Biochemist: The target is a bacterial protein of the GrpB family, with this sequence: MQSHSNPPRKSDEDLQKVTVGERKPHNAPVTLLEYDPEWPNQFDREATRIRSVLGNKALQLEHVGSTSVPGLCAKPIIDILLVVNDSADETTYVPDLEKAGYTLRIREPEWFEHRLFKGPDTDINLHVFSEGASEVNRMLRFRDWLRSNNADRDKYASVKRHLAQRQWRHVQHYADAKSAIVQEIMERANSVE

The starting design is an 86-residue minibinder: QPERRRLTPEEEAVVREVADALGFEFQGGPTITSEDGRFQLEFYIIDLDGDLFEVVAEIASPSDADIREAAAAELEKLLEALRLAY

Co-folded model of the target and the binder:
Amino acid sequence: MQSHSNPPRKSDEDLQKVTVGERKPHNAPVTLLEYDPEWPNQFDREATRIRSVLGNKALQLEHVGSTSVPGLCAKPIIDILLVVNDSADETTYVPDLEKAGYTLRIREPEWFEHRLFKGPDTDINLHVFSEGASEVNRMLRFRDWLRSNNADRDKYASVKRHLAQRQWRHVQHYADAKSAIVQEIMERANSVE
Amino acid sequence: QPERRRLTPEEEAVVREVADALGFEFQGGPTITSEDGRFQLEFYIIDLDGDLFEVVAEIASPSDADIREAAAAELEKLLEALRLAY
Repeated sequence: MQSHSNPPRKSDEDLQKVTVGERKPHNAPVTLLEYDPEWPNQFDREATRIRSVLGNKALQLEHVGSTSVPGLCAKPIIDILLVVNDSADETTYVPDLEKAGYTLRIREPEWFEHRLFKGPDTDINLHVFSEGASEVNRMLRFRDWLRSNNADRDKYASVKRHLAQRQWRHVQHYADAKSAIVQEIMERANSVE
Repeated sequence: QPERRRLTPEEEAVVREVADALGFEFQGGPTITSEDGRFQLEFYIIDLDGDLFEVVAEIASPSDADIREAAAAELEKLLEALRLAY
């Protein structure tokens, strides 16, 4: 991937439009929708596209995150988990994904060699990890737990609605509150083994 | 009494670089406010899910290094919360 730096001129005008507001802090999710049964179909379309360009390099391809849990309110962003042999070996998969219209947006070598792509046509987050990364198991466990545990699903939904209604002066307080409920749920999910 | 200024283009490029590296879209001209020898950096970003946040960070000085460190610390906290909810 090339440098993240952009030529500054046009970006500066766009950015200035956003900084109007000492009065418009938005430290909470803007959109939270009730579960949409179309979300699995959106995942299936993206999964088909990904498999068509990666073939057997896609060792695992899963719908994850809140849109993968029937009955759970969510932002309409489809989270997709892709497992490859070695996510750090970008030449083996990044060019194929880019030809299909995906755009690499995050490279996190220090966090499971995670890569994140955005899609061309649907609001999606395509997460790429290597086979064996423990984060893969955590994401699937979270999803599977909420799919089978209505009490925690409904509790998580309630907390998300509360967070979405509240205005936060500092983004770190929002982040801490969201992390707390997810960690509580994961503790319960892991304790059933 | 609080003095507020916009960041220079060089200072702004530091904030933008940090935001871009963490997957956030830099959205607003950052400002530095000084009061009583303390500094606050303020800027806007859009996260990967399209949510707009105002980020407020304490900085020791308006040096490029302190701006980079403070912006990274605040944005990494948000990124960690996003990771937990994947």

Where does it sit?

Structural biologist: Across a site built from helices, strands and loops, mixing charged target residues such as K75 and E108 with hydrophobic ones such as I106 and V171. Every structure here is computed, and every verdict on binding comes from a predicted interface rather than a measurement.

Biochemist: Binder Y44, in strand 3, rests against target V18. Is the Y44F mutant predicted to bind more strongly?

Structural biologist: No, it is predicted to bind far more weakly, with no reliable placement on the target. Only the hydroxyl is removed, so it seems to matter in this background, though the contacts don't show why.

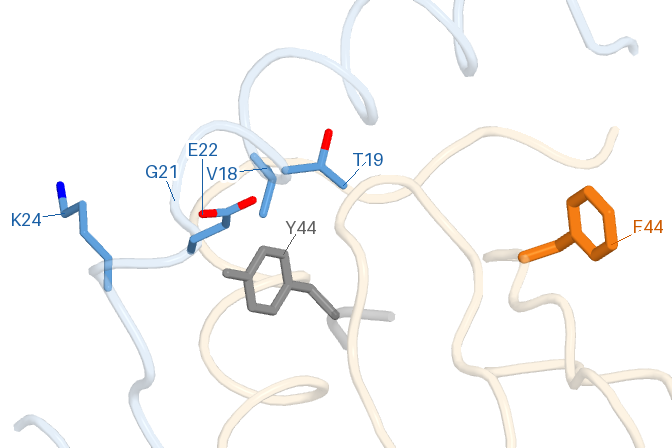
Y44F overlaid on the earlier pose near target V18 and T19, with the old side chain gray, the new one orange and target residues blue. The close-ups each come from a single predicted structure, whose polar contacts are dashed; a bond that most other predictions lack is treated as absent in the text.

Biochemist: Binder loop residue G23 makes a backbone hydrogen bond to target R105, and A81 in helix 2 touches target A175. True or false: G23D/A81Q changes binding very little.

Structural biologist: False; predicted binding deteriorates sharply, and no convincing complex emerges. Both mutations enlarge small residues, so crowding is plausible at either position.

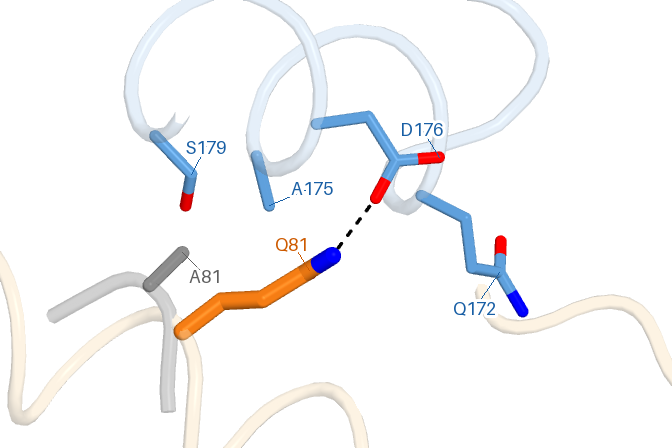
A81Q beside target Q172, A175 and S179.

Biochemist: The binder's terminal Y86 nestles against target W111, H127 and M139. Does Y86F do anything to binding at all?

Structural biologist: Yes, it greatly weakens computed binding and leaves the pose uncertain. The ring survives, which suggests the hydroxyl suits this partly polar pocket.

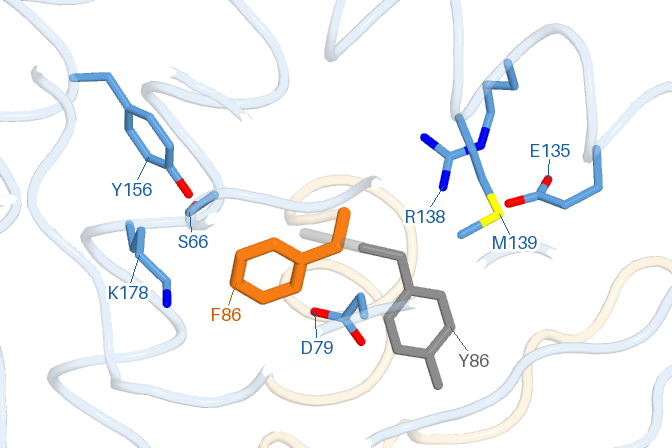
Y86F among target S66, D79, E135 and M139.

Biochemist: Binder R16, in helix 1, has no lasting target contact. L84, in helix 2, touches target S179, V182 and Q183, and its backbone bonds to target R138. Is R16K/L84K expected to bind more tightly?

Structural biologist: No, it is expected to bind much more weakly, without a dependable pose. A charge beside target V182 is my suspect, but the mutations aren't separated.

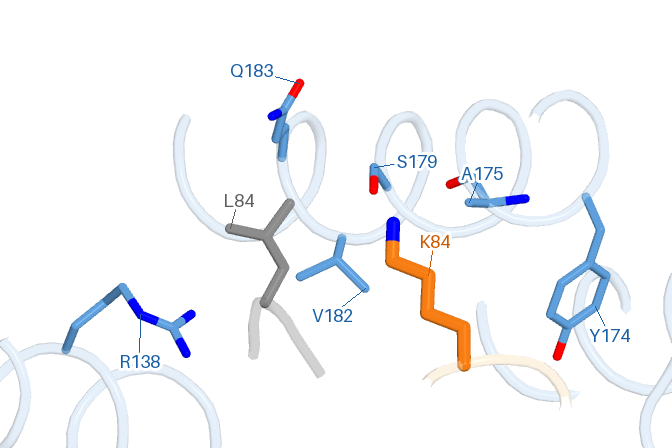
L84K overlaid on the earlier pose near target R138, S179 and V182.

Biochemist: Binder E12, in helix 1, makes no steady contact, while loop residue G28 grazes target V18 and T19. True or false: E12R/G28P makes little difference.

Structural biologist: False; modelled binding declines, and the placement becomes unclear. One mutation reverses a charge and the other stiffens a loop, but such sparse contacts don't explain the loss.

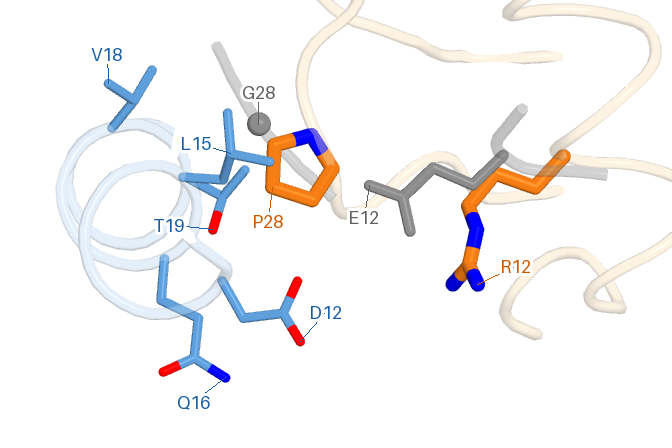
G28P and E12R with target D12, L15, V18 and T19.

Biochemist: Binder L52, in strand 4, only brushes target H26 and N27. Does shortening it alongside a change in helix 1, as E12I/L52A, affect binding?

Structural biologist: Yes, predicted binding falls steeply, with no trustworthy complex to inspect. Alanine might support the strand poorly, or isoleucine might disturb the helix.

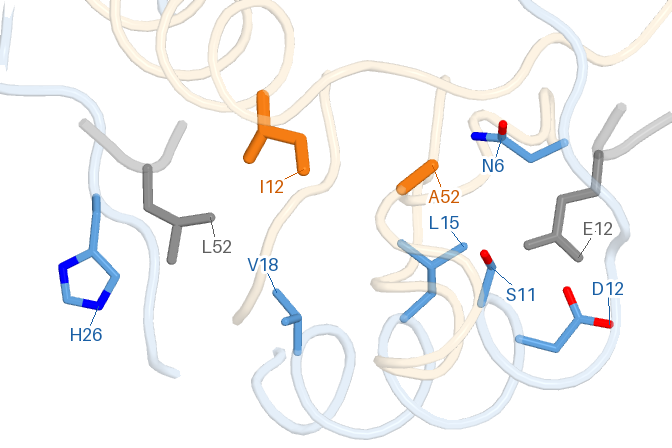
L52A and E12I overlaid on the earlier pose, with target L15, V18 and H26.

Biochemist: Binder D47, in strand 3, just reaches target K75. Is D47Y predicted to bind more strongly?

Structural biologist: No, the prediction is weaker binding and an unsettled pose. An acid probably suits that lysine's neighbourhood better than a bulky neutral ring.

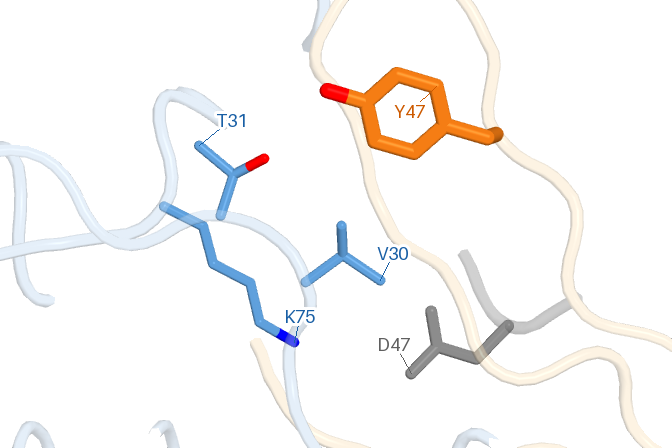
D47Y overlaid on the earlier pose near target V30, T31 and K75.

Biochemist: Binder loop residue D49 lies against target K75 and I77, forming a salt bridge with the lysine and a hydrogen bond to target N125. True or false: E12I/D49I leaves binding much the same.

Structural biologist: False; computed binding is far poorer, and the binder finds no definite position. Isoleucine can make neither polar interaction, a likely cause, although E12I may contribute.

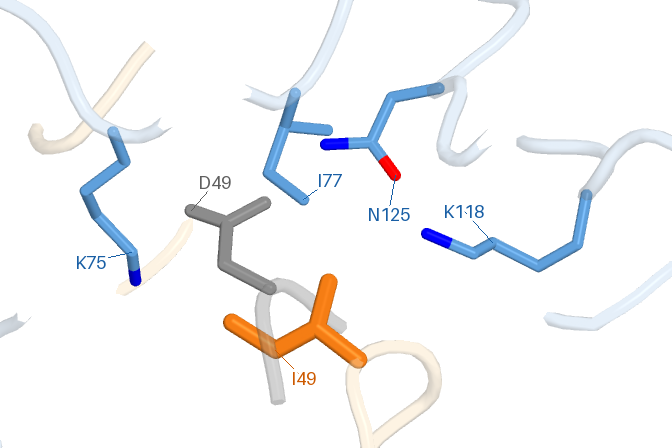
D49I with target K75, I77, K118 and N125.

Biochemist: Binder L78, in helix 2, leans on target V171. Does R16L/L78F, which also changes that noncontacting arginine, do anything?

Structural biologist: Yes, it severely weakens predicted binding, and the new contacts can't be read reliably. Phenylalanine may be too bulky there, or losing the arginine may hurt the binder itself.

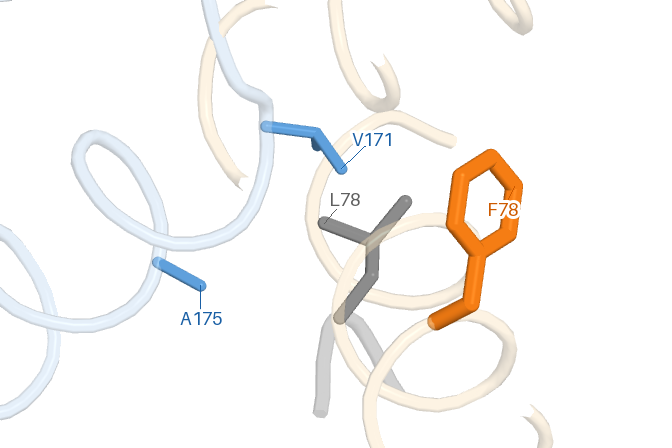
L78F overlaid on the earlier pose beside target V171 and A175.

Biochemist: Binder D51, in strand 4, touches target P29, pairs with target K75 and hydrogen-bonds to the backbone of target V30. Binder loop residue F24 has no consistent partner. Is F24V/D51N expected to bind better?

Structural biologist: No, it is expected to bind less well, with no clear docking arrangement. Asparagine lacks the charge for a salt bridge, though F24V could also alter the fold. The start remains the running best.

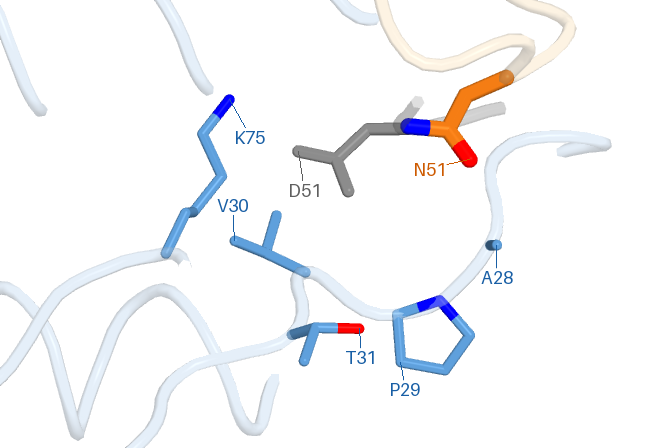
D51N near target P29, V30 and K75.

Biochemist: Binder V56, in strand 4, sits against target H170, and G28 skims target V18 and T19. True or false: G28P/V56E changes binding very little.

Structural biologist: False; predicted binding improves, making this the running best. The binder shifts, and E56 keeps touching target H170 while adding a hydrogen bond to it and a salt bridge to target R9. Binder P28 has no stable contact, and L84 leaves target Q183. The new polar links could explain the gain, but neither mutation is isolated.

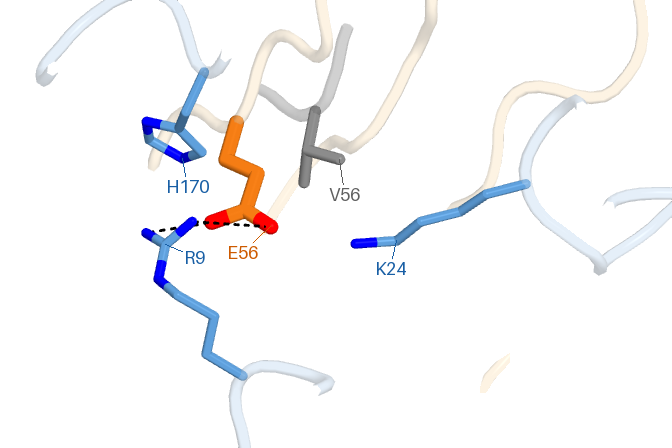
V56E with target R9, K24 and H170.

Biochemist: In that design, binder R83 in helix 2 pairs with target E108, lies against target W111 and bonds through its backbone to target R138. Does R83T matter?

Structural biologist: Yes, modelled binding weakens greatly. Threonine only grazes target D79, I106, L116 and H127. The pose moves, giving helix 2 contacts with target I106 and K178, but binder D49 loses its packing against target K75 and its bond to target N125, and binder D51 its salt bridge to target R169. Arginine's reach and charge probably hold the arrangement in place.

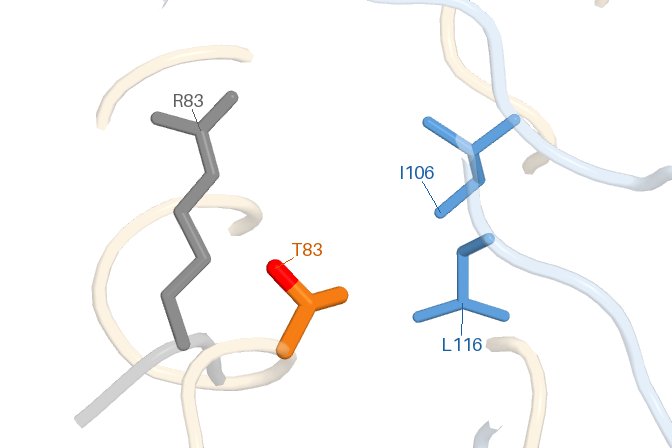
R83T near target I106 and L116, with the old binder overlaid on the new pose.

Biochemist: Binder D49 in the running best still engages target K75, I77 and N125. Is D49E predicted to bind more strongly?

Structural biologist: No, far more weakly in the prediction, which gives no credible pose. The charge is unchanged, so aspartate's shorter reach appears important.

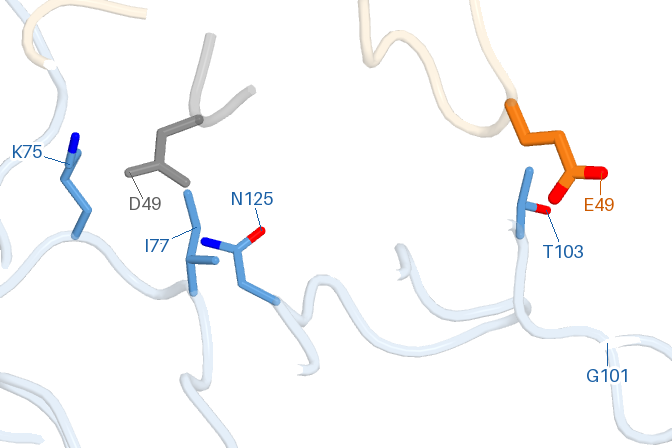
D49E overlaid on the earlier pose near target K75, I77 and N125.

Biochemist: In binder helix 2, L79 brushes target E108, while L84 meets target R138, S179 and V182. True or false: L79Y/L84N has little effect.

Structural biologist: False; expected binding drops heavily, and the complex is poorly defined. A polar amide may fit badly beside target V182, or tyrosine may crowd the interface.

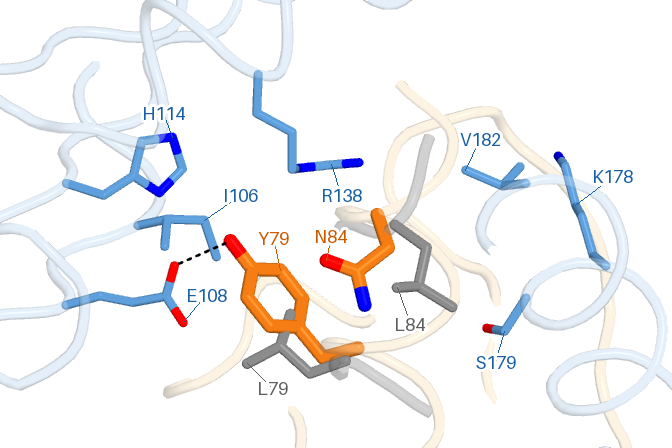
L84N and L79Y with target E108, R138, S179 and V182.

Biochemist: Binder Y44 now only skims target L15. Loop residue L48 touches target L116 and makes a backbone hydrogen bond to target K118. Does Y44F/L48I do anything to binding?

Structural biologist: Yes, it strengthens predicted binding, and both mutations join the running best. In a shifted pose, F44 meets target W168, I48 fits against target R105, I106, L116 and K118, and binder R83 gains a salt bridge to target E110. Better hydrophobic packing is the likely reason. Y44F alone hurts the starting design, so either its surroundings now suit it or L48I outweighs its cost.

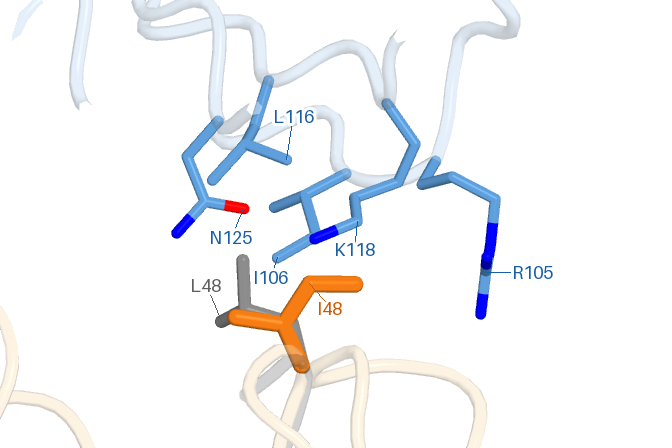
L48I against target R105, I106, L116 and K118.

Biochemist: Binder E74, in helix 2, hardly reaches target V171. Is E74M predicted to bind more tightly?

Structural biologist: Yes, computed binding is stronger, and this becomes the running best. Methionine settles against the valine, which probably prefers a nonpolar neighbour to an acid. The backbones of binder A81 and A85 gain hydrogen bonds to target K178, and A85 meets target F142, although binder Y86 loses target W111 and H114.

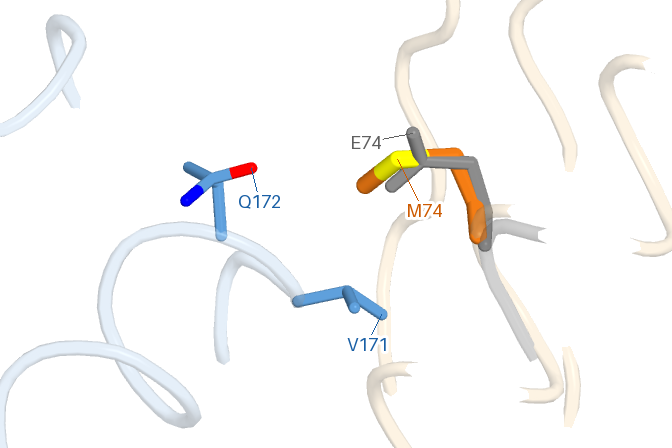
E74M beside target V171 and Q172.

Biochemist: Binder L52 now lies against target W168 and pairs backbones with target R169. Binder L84 still meets target R138, S179 and V182. True or false: L52V/L84A changes binding very little.

Structural biologist: True, as predicted binding is comparable, so the running best stays. V52 keeps both interactions and adds target P25. A84 loses the side-chain packing but keeps its backbone bond to target R138. Elsewhere, binder D51 gains a salt bridge to target R169, while binder A81 loses target Y174 and K178. The gains and losses may cancel.

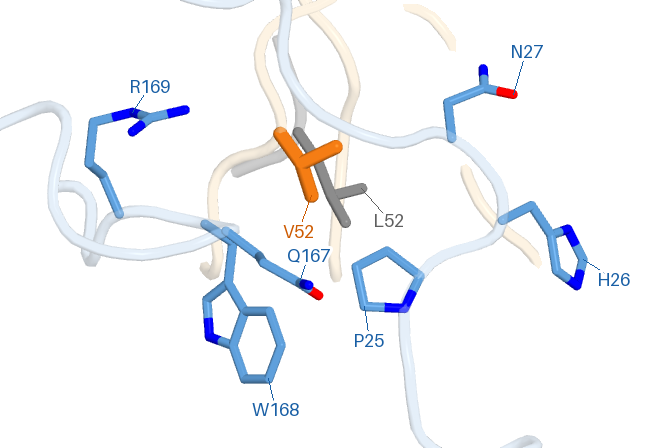
L52V with target P25, W168 and R169.

Biochemist: Binder I48 covers target R105, I106, L116 and K118, and binder V55 in strand 4 touches target V171. Does I48H/V55M affect binding at all?

Structural biologist: Yes, predicted binding is much weaker. H48 keeps target I106 and L116 and bonds through its backbone to K118, but loses R105. M55 still touches target V171, while binder M74 no longer does. Binder A81 loses target Y174 and K178, though Y86 regains target W111. Histidine may be too polar, or M55 may displace helix 2.

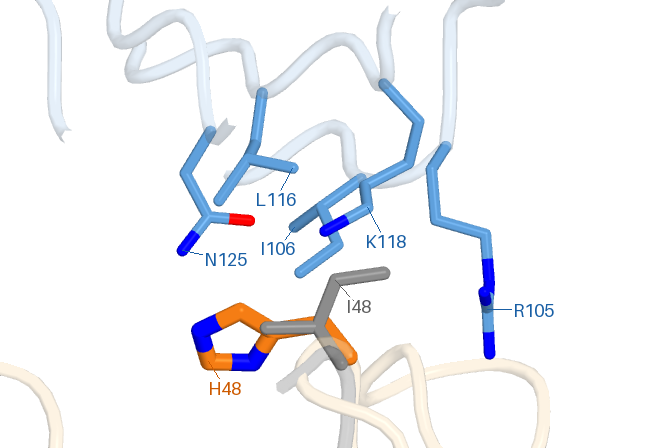
I48H near target R105, I106, L116 and K118.

Biochemist: Which design comes out best overall?

Structural biologist: The one carrying G28P/Y44F/L48I/V56E/E74M, predicted to bind far better than the start, with a well-defined interface: QPERRRLTPEEEAVVREVADALGFEFQPGPTITSEDGRFQLEFFIIDIDGDLFEVEAEIASPSDADIREAAAAMLEKLLEALRLAY

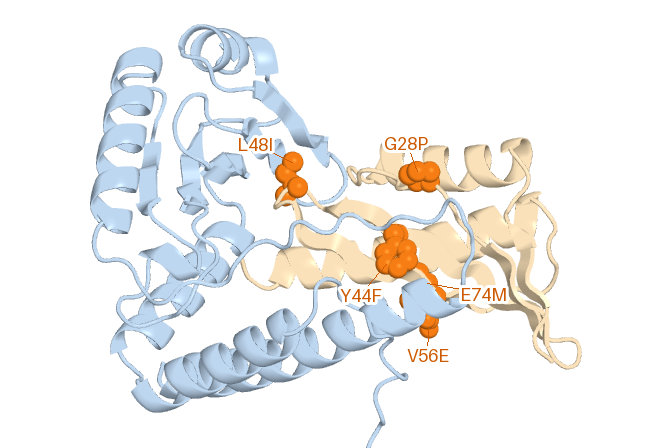
The whole final complex, with the target pale blue, the binder pale orange and side chains that differ from the start as orange spheres.

Biochemist: So what does this target want from a binder?

Structural biologist: The predictions favor precise polar anchors: aspartate at binder position 49 for target K75 and N125, arginine at 83 for target E108 and W111, and tyrosine at 86 beside target H127 and M139. Single mutations support each of those, and aspartate at 47 too. In the final model, binder D51 also pairs with target K75, while binder E42 and E54 pair with target K10.

They also favor nonpolar packing: binder I48 on target I106 and L116, binder F44 and L52 on target W168, and binder F53, V55, M74 and L78 around target V171. Backbone hydrogen bonds tie strand 4 to target R169 and V171, and the binder's last few residues to target R138, K178 and S66. Binder P28 and E56 help as a pair, though neither is a steady contact in the final complex.

Avoid lengthening binder D49, swapping R83 for a short neutral residue or removing the hydroxyl of Y86. Less certainly, since the evidence comes from double mutants, avoid extra bulk at 55, 78 and 81, and polar side chains at 48 and 84.